Side-chain changes in a minibinder against a Rhodobacterales GFA family protein

An exposed phenylalanine on a strand marks the binding site of this GFA family protein from Rhodobacterales. Nonpolar side chains lie beside it, and the surrounding loops carry arginines, a glutamate and a tyrosine. The starting design is a helical minibinder of 65 residues. Every judgment of binding here comes from scoring the interface of a predicted structure, so neither structures nor outcomes are measured.

Target sequence: MEITGGCACGQLRYRSAGPVKFALRCACRSCQRDSGGGHGTHAAVAREGFVLTGEAARWRRTGRSGLAVEKLFCPVCGCAVCGLPERAPATAMLVAGSLDDPALIAPERVIYRHEAPPWDLLPKEECDAET

Starting binder sequence: GDAEYAKLSPEEKERRRQAELADLIPMLQMIKRRNGVEGFPAMPYFASESQEATMEEAMRRVEAQ

The two are predicted to dock like this:
């Protein structure tokens, strides 16, 4: 199933062959700042078959491991569309809000829940039913 | 942020670390089951040093399972 998305102004677009490997919400302070809300929502797809068109601005951060993550965003309207981590070089992390059809994903986990602001009510994680 | 973290007592830091692990380990177990360990995610773009260390520990634990 093809997955498509892009920025608000339309000049930066992507397509992916899918499938979505996983989707999650992250409530850490960094994701709050990056998304502008109480959490970020991301979906992982393979970099194979992932195609960007248009011009992307890039912001690169190197972590304590020496491996970097690049945030790709539209230089015209400012919307981020994905991240490209060196730690997972076969993976692109789509910004869920950039999807043309956000209903294609179902975020399965919340991480760093304890950092969420009180106004950002997150779903309770289902207990692992097995053990 | 990092300055506020540095002011925490050792007990508060450990409590936060355990809360982080409680979120991270089930996520990594799910990913390992579906995609293998090579599918483990990178931290968010702006993760702090302590968050990166906790993620690395969670990955080591889940890889060993």

Each mutant is built on and compared with the parent, the best design up to that point. All changes are in the binder.

R33N/R34F removes two arginines from helix 2, where R33 grazes target E130 and R34 forms a salt bridge with target E108. The mutant underperforms in silico and has no reliable pose. Loss of positive charge facing these glutamates is a plausible cause.

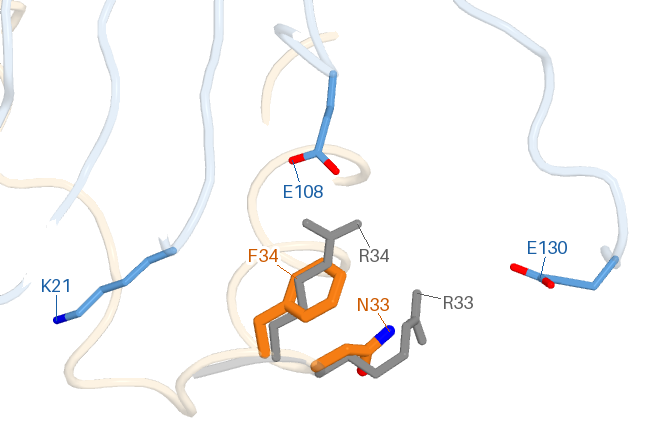
R33N/R34F, overlaid on the parent's pose near target K21, E108 and E130, with old side chains gray, new ones orange and target residues blue. Each close-up shows one of several predicted models, with close polar atoms joined by dashes; the text goes by what most predictions agree on, which may be fewer bonds.

N35F/Y45F/M59I alters N35, which rests on target K21, and M59, which rests on target R87. Y45, in helix 3, touches target D34, V69 and K71 and hydrogen-bonds to the backbone of G83. The calculation rates the mutant about level with the parent, which is retained. F35 still meets K21, I59 hardly reaches R87, and F45 settles against target H42, C82, G83 and V95. New packing may offset the lost hydrogen bonding.

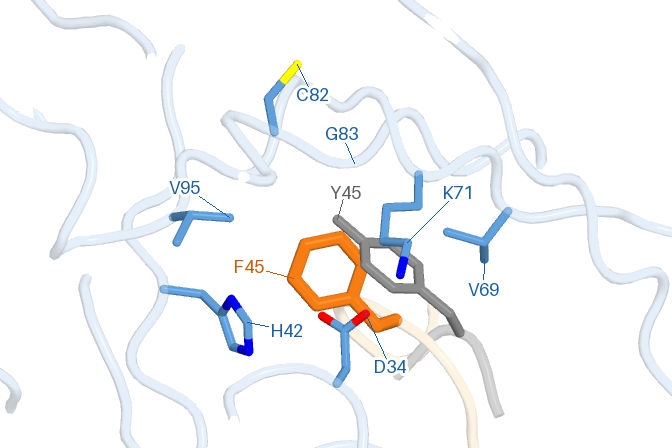
Y45F among target D34, H42, V69, K71, C82, G83 and V95.

In L24I/F40L/M55W, the main contact at stake is that of binder L24 with target I111 and Y112; F40 and M55 only brush target A88 and Y112, respectively. The calculation disfavors this mutant and cannot place it with confidence. A beta-branched residue may fit helix 2 poorly, or the tryptophan may be too bulky.

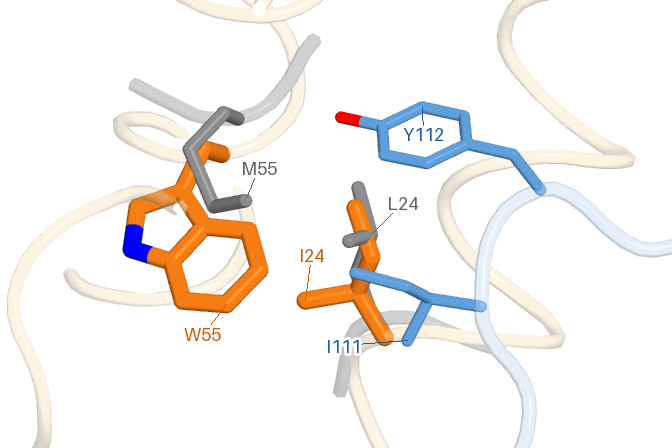
L24I and M55W beside target I111 and Y112.

M30H/Y45W replaces a methionine lying against target F22, E108 and R109, along with the tyrosine next to target V69 and G83. It underperforms the parent in silico, and its placement is uncertain. The indole may overfill the tyrosine's space, while histidine offers less flexible nonpolar surface than methionine.

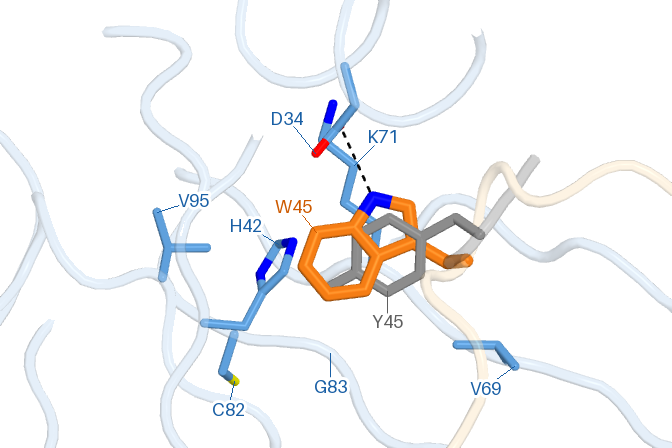
Y45W with target D34, H42, V69, K71 and G83.

L24G/Y45T changes the same tyrosine and the leucine that covers target I111 and Y112. This pair is strongly disfavored by the calculation. No dependable pose emerges, probably because helices 2 and 3 both give up a large packing side chain.

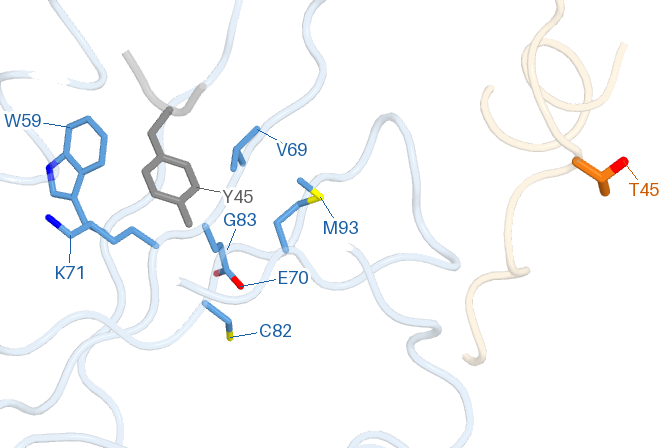
Y45T, overlaid on the parent's pose near target W59, V69, K71, G83 and M93.

N35V/A42S acts on residues that touch target K21 and P85, respectively. Performance in silico is essentially unchanged, and the parent stays. V35 keeps the K21 contact, whereas S42 only skims P85 and its neighbors. Gains elsewhere, including a salt bridge from binder E63 to target R87, may balance the looser packing.

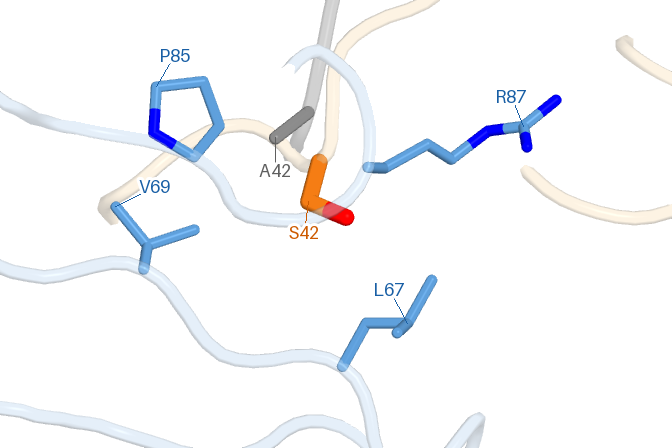
A42S near target L67, V69, P85 and R87.

R16K/L24G/N35A lies wholly in helix 2, where R16 grazes target H114, L24 covers target I111 and Y112, and N35 meets target K21. The mutant underperforms by a wide margin in silico and lacks a well-defined pose. Both mutants containing L24G fare very poorly, consistent with glycine removing packing and destabilizing the helix, although neither isolates it.

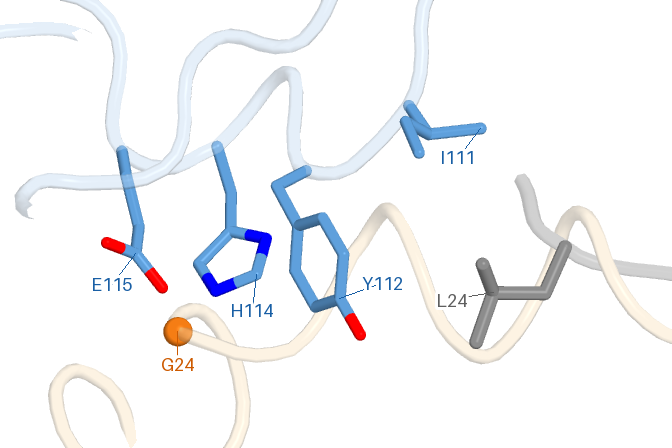
L24G, overlaid on the parent's pose beside target I111, Y112, H114 and E115.

A19N/P44Y/E52D spans three helices. A19 touches target H114, P44 sits against target C26, C28 and C31, and E52 forms a salt bridge with target R61 while lying along G63 and R64. The calculation strongly favors the mutant, which becomes the parent. N19 stays on H114, D52 keeps a hydrogen bond to the R64 backbone, and Y44 lies against target R87 and hydrogen-bonds to it. Binder M27 and A42 gain contact with target F22, and binder F46, formerly near target S30, D34 and W59, now reaches the C26 and C31 that the proline touched. A reseating of helix 3 may explain the gain, but no single change can be credited.

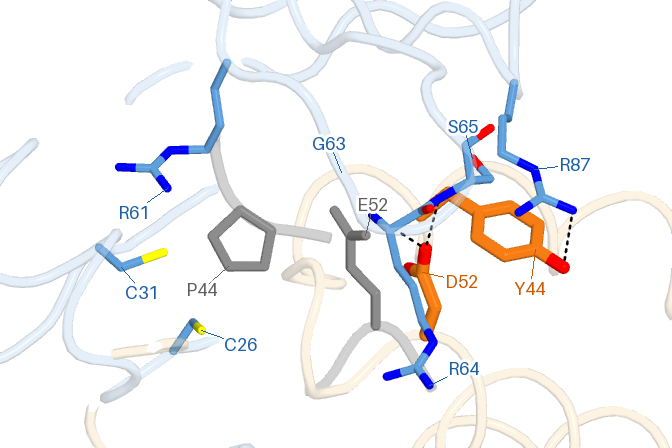
P44Y and E52D with target C26, C31, R61, G63, R64 and R87.

P26T/Q29S/F46H involves a proline on target R109, a glutamine with no persistent contact, and a phenylalanine in a largely nonpolar pocket of target L24, C26, C31, H42, M93 and I111. In silico, it greatly underperforms the new parent. T26 still touches R109, but H46 loses C31 and M93, and binder D23 loses its hydrogen bonds to the backbone of target Y112 and R113. The smaller, more polar ring probably suits the pocket less well.

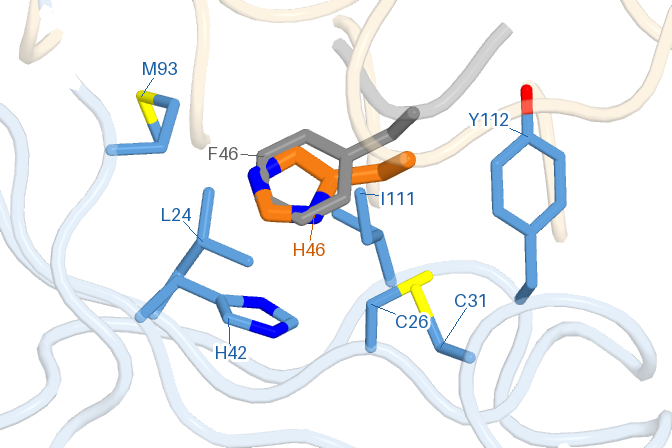
F46H among target L24, C26, C31, H42, M93 and I111.

D52E/A53G changes adjacent residues in helix 4: D52 hydrogen-bonds to the backbone of target R64, and A53 just reaches that arginine. The mutant outperforms the parent in silico, and both changes are carried forward. E52 retains the hydrogen bond, touches target G63 and forms a salt bridge with R64, as does binder E56. The longer acid plausibly reaches the arginine's charge more easily, although G53, still at the fringe, may contribute.

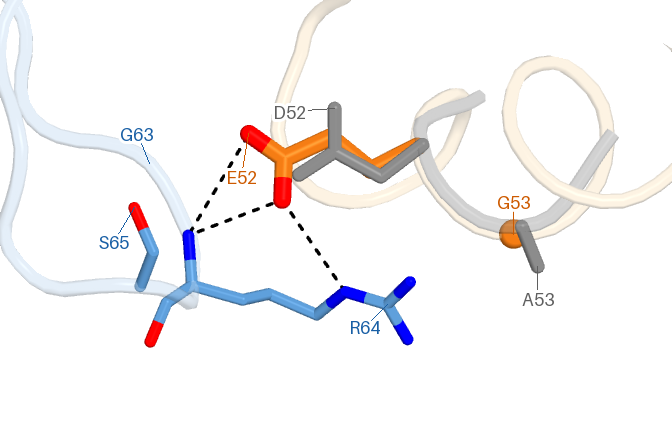
D52E/A53G beside target G63, R64 and S65.

N19I/I31Y/F46L replaces the asparagine on target H114, an isoleucine on target F22 and the pocket phenylalanine. It is heavily disfavored by the calculation, which finds no trustworthy pose. Leucine may underfill the pocket, and tyrosine may crowd F22.

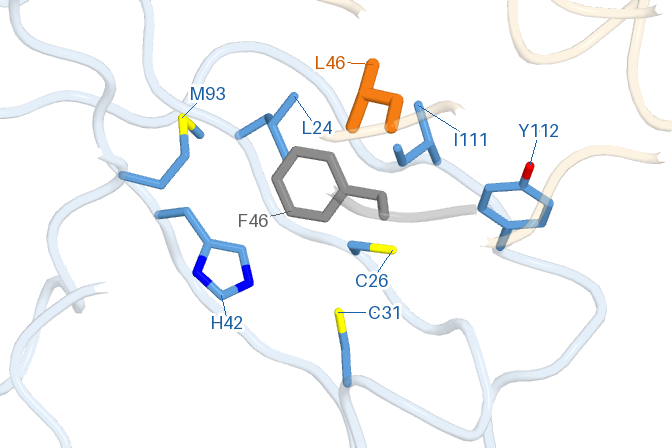
F46L with target L24, C26, C31, H42, M93 and I111.

In M43V/Q51I, the original methionine spans target F22, L24 and I111, and the glutamine touches target Y112 and hydrogen-bonds to E115. The mutant underperforms severely in silico. V43 makes no lasting contact, I51 merely brushes target R64, and binder L24 and M27 lose some of their packing. Valine seems too short to reach the nonpolar patch, and the isoleucine side chain cannot supply the hydrogen bond.

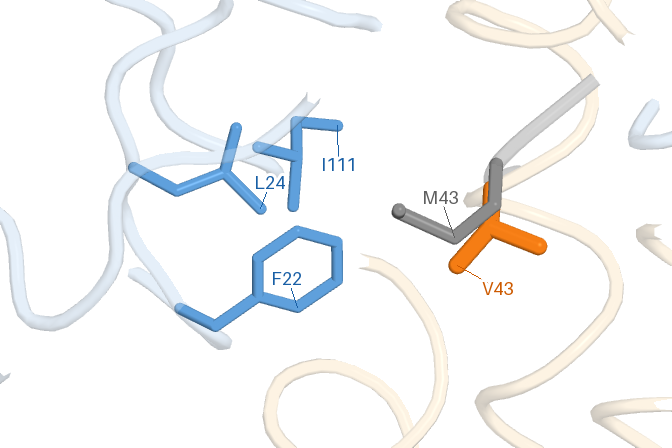
M43V near target F22, L24 and I111.

Y44E/A47Q/G53T alters the tyrosine on target R87, a loop alanine whose backbone hydrogen-bonds to target R61, and the glycine near target R64. The calculation disfavors it sharply. E44 nevertheless gains a salt bridge with R87 and a hydrogen bond to target S65, and Q47 rests on R61, so the local contacts do not readily explain the result. The cost may lie farther away, where binder D23 loses its bonds to the target backbone and A42 leaves target F22.

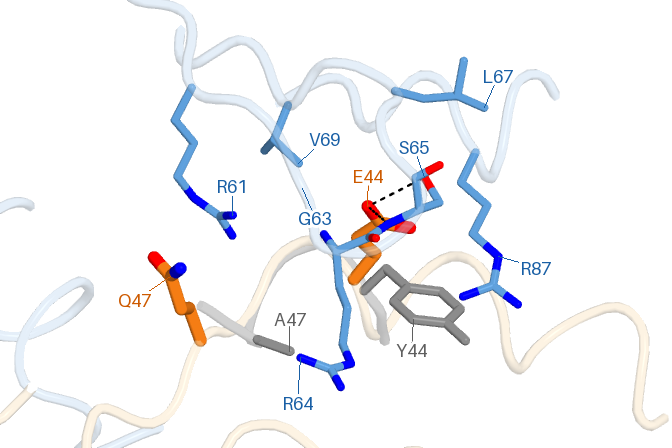
Y44E and A47Q with target R61, G63, R64, S65 and R87.

N19Q/P41W/M43W lengthens the residue on target H114 and puts two tryptophans in helix 3, where P41 touches target A88 and M43 covers the patch around target F22. This mutant underperforms greatly in silico. The pose shifts: Q19 leaves H114, W41 meets target L67 and R87, and W43 lies on target I111 and Y112. The large rings probably cannot be accommodated in the parent's arrangement.

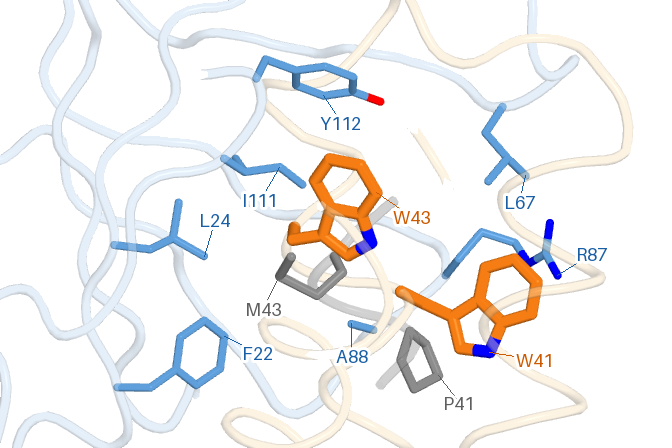
P41W and M43W among target F22, L24, L67, R87, A88, I111 and Y112.

M27D/R34H/A42L replaces a methionine contacting target F22, L24, R109 and I111, the arginine paired with target E108, and an alanine on target F22 and T91. The combination is strongly disfavored by the calculation. L42 keeps the alanine's partners, but D27 loses target F22 and L24, and H34 lacks the salt bridge. A carboxylate on nonpolar surface and a broken charge pair are both likely penalties.

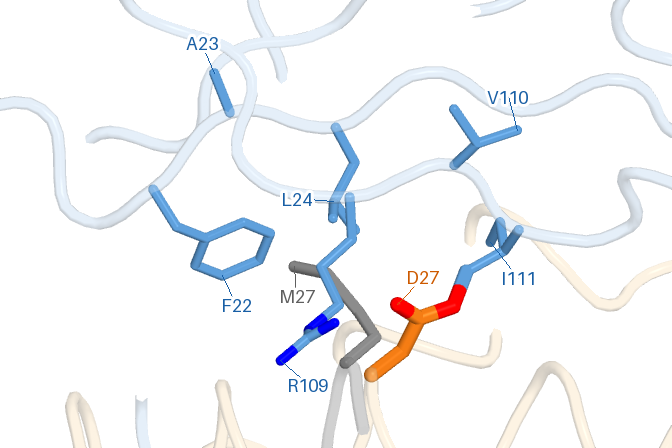
M27D beside target F22, L24, R109 and I111.

N19E/M27L/Y45F changes that methionine again, together with the asparagine on target H114 and the tyrosine now enclosed by target H42, V69, K71, G83, P85 and M93. It underperforms in silico. E19 and F45 preserve their predecessors' contacts, whereas L27 loses target F22 and binder M43 loses target L24 and I111. Thinner coverage of the nonpolar patch is a likelier cause than the missing hydroxyl, since Y45F also appeared in a neutral mutant.

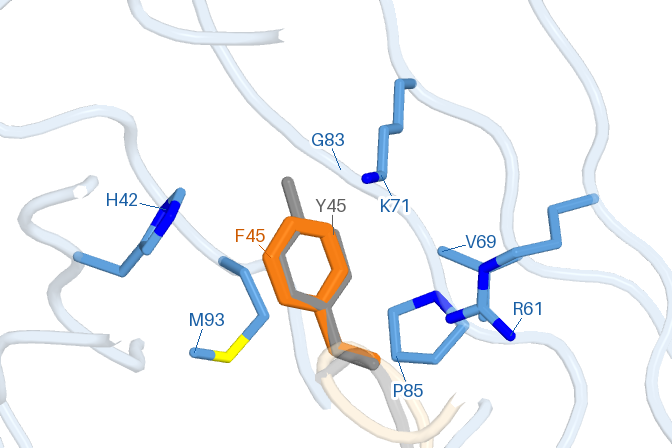
Y45F with target H42, R61, V69, K71, G83, P85 and M93.

N19Q/E20P/E49R affects residues touching target H114, Y112 and R64, respectively; E20 also lies near the like charge of target E115. The calculation disfavors the mutant. All three contacts persist, and R49 adds a backbone hydrogen bond to R64, so the contacts leave the outcome unexplained. Proline may strain helix 2, or the new arginine may be repelled by the basic loop.

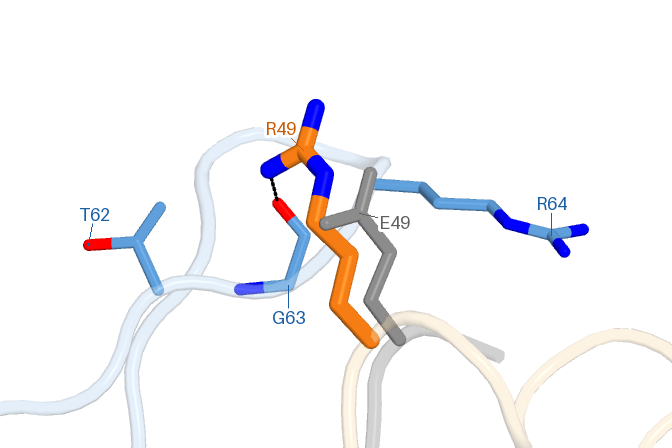
E49R next to target T62, G63 and R64.

N35D/E49Q adds a negative charge where N35 skims target K21 and F22, and removes one where E49 rests on target R64. The mutant underperforms the parent in silico. D35 has no stable partner, Q49 moves to target C28, S30 and Y112, and binder Y45 loses its backbone hydrogen bond to target R61. Together with the preceding mutant, this suggests that an acid at position 49 helps hold helix 4 near R64.

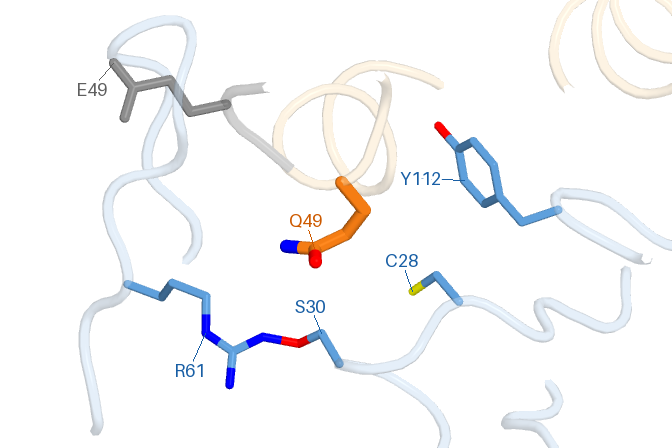
E49Q, with the parent overlaid on the mutant's pose, near target C28, S30, R61 and Y112.

M27R/Y44V/F46W replaces the methionine on the target's F22 patch, the tyrosine on target R87 and the pocket phenylalanine. It is disfavored by a large margin in the calculation, and no credible pose results. Charge on the patch, reduced cover of R87 and an oversized ring in the pocket could each contribute.

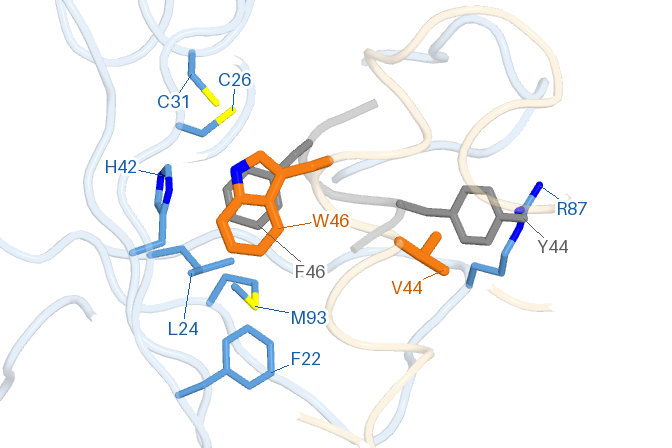
Y44V and F46W among target F22, L24, C26, C31, H42, R87 and M93.

The best design overall is the D52E/A53G mutant. Because position 52 has returned to glutamate, it differs from the start only by A19N/P44Y/A53G. It far outperforms the starting design in silico, and its interface is predicted with confidence.

Final binder sequence: GDAEYAKLSPEEKERRRQNELADLIPMLQMIKRRNGVEGFPAMYYFASESQEGTMEEAMRRVEAQ

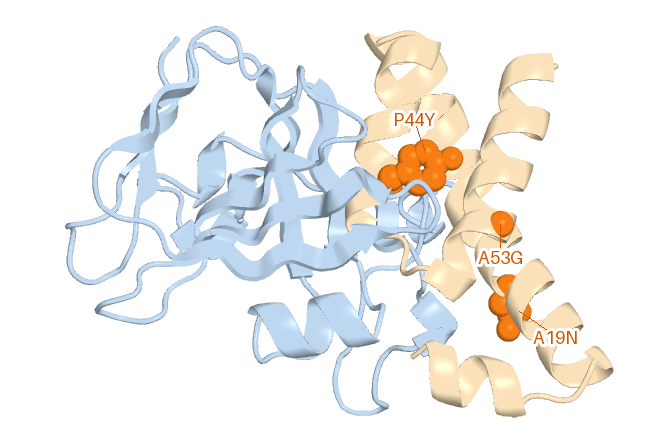
The final complex, with the target pale blue, the binder pale orange and the changes A19N/P44Y/A53G as orange spheres.

The predictions favor a binder that covers the target's nonpolar center with side chains of closely matched size, although every positional preference is inferred from combined changes. Methionines at binder positions 27 and 43 span target F22, L24 and I111, supported by binder L24 and I31. Helix 3 supplies three consecutive aromatics: Y44 against target R87, tyrosine or perhaps phenylalanine at 45 beside target H42 and V69, and F46 in the pocket lined by target C26, C31 and M93.

Around this center, the favored design pairs binder R34 with target E108 and sets E49, E52 and E56 against target R64. Binder D23 hydrogen-bonds to the backbone of target Y112 and R113, Q51 bonds to target E115, and N19 rests on target H114. Positions 35 and 59 appear more permissive. The predictions argue against charge at 27, glycine at 24, a new proline in helix 2, tryptophan in helix 3, and smaller side chains at 43 or 46. They also disfavor designs that gain a peripheral salt bridge while losing central packing and backbone hydrogen bonds.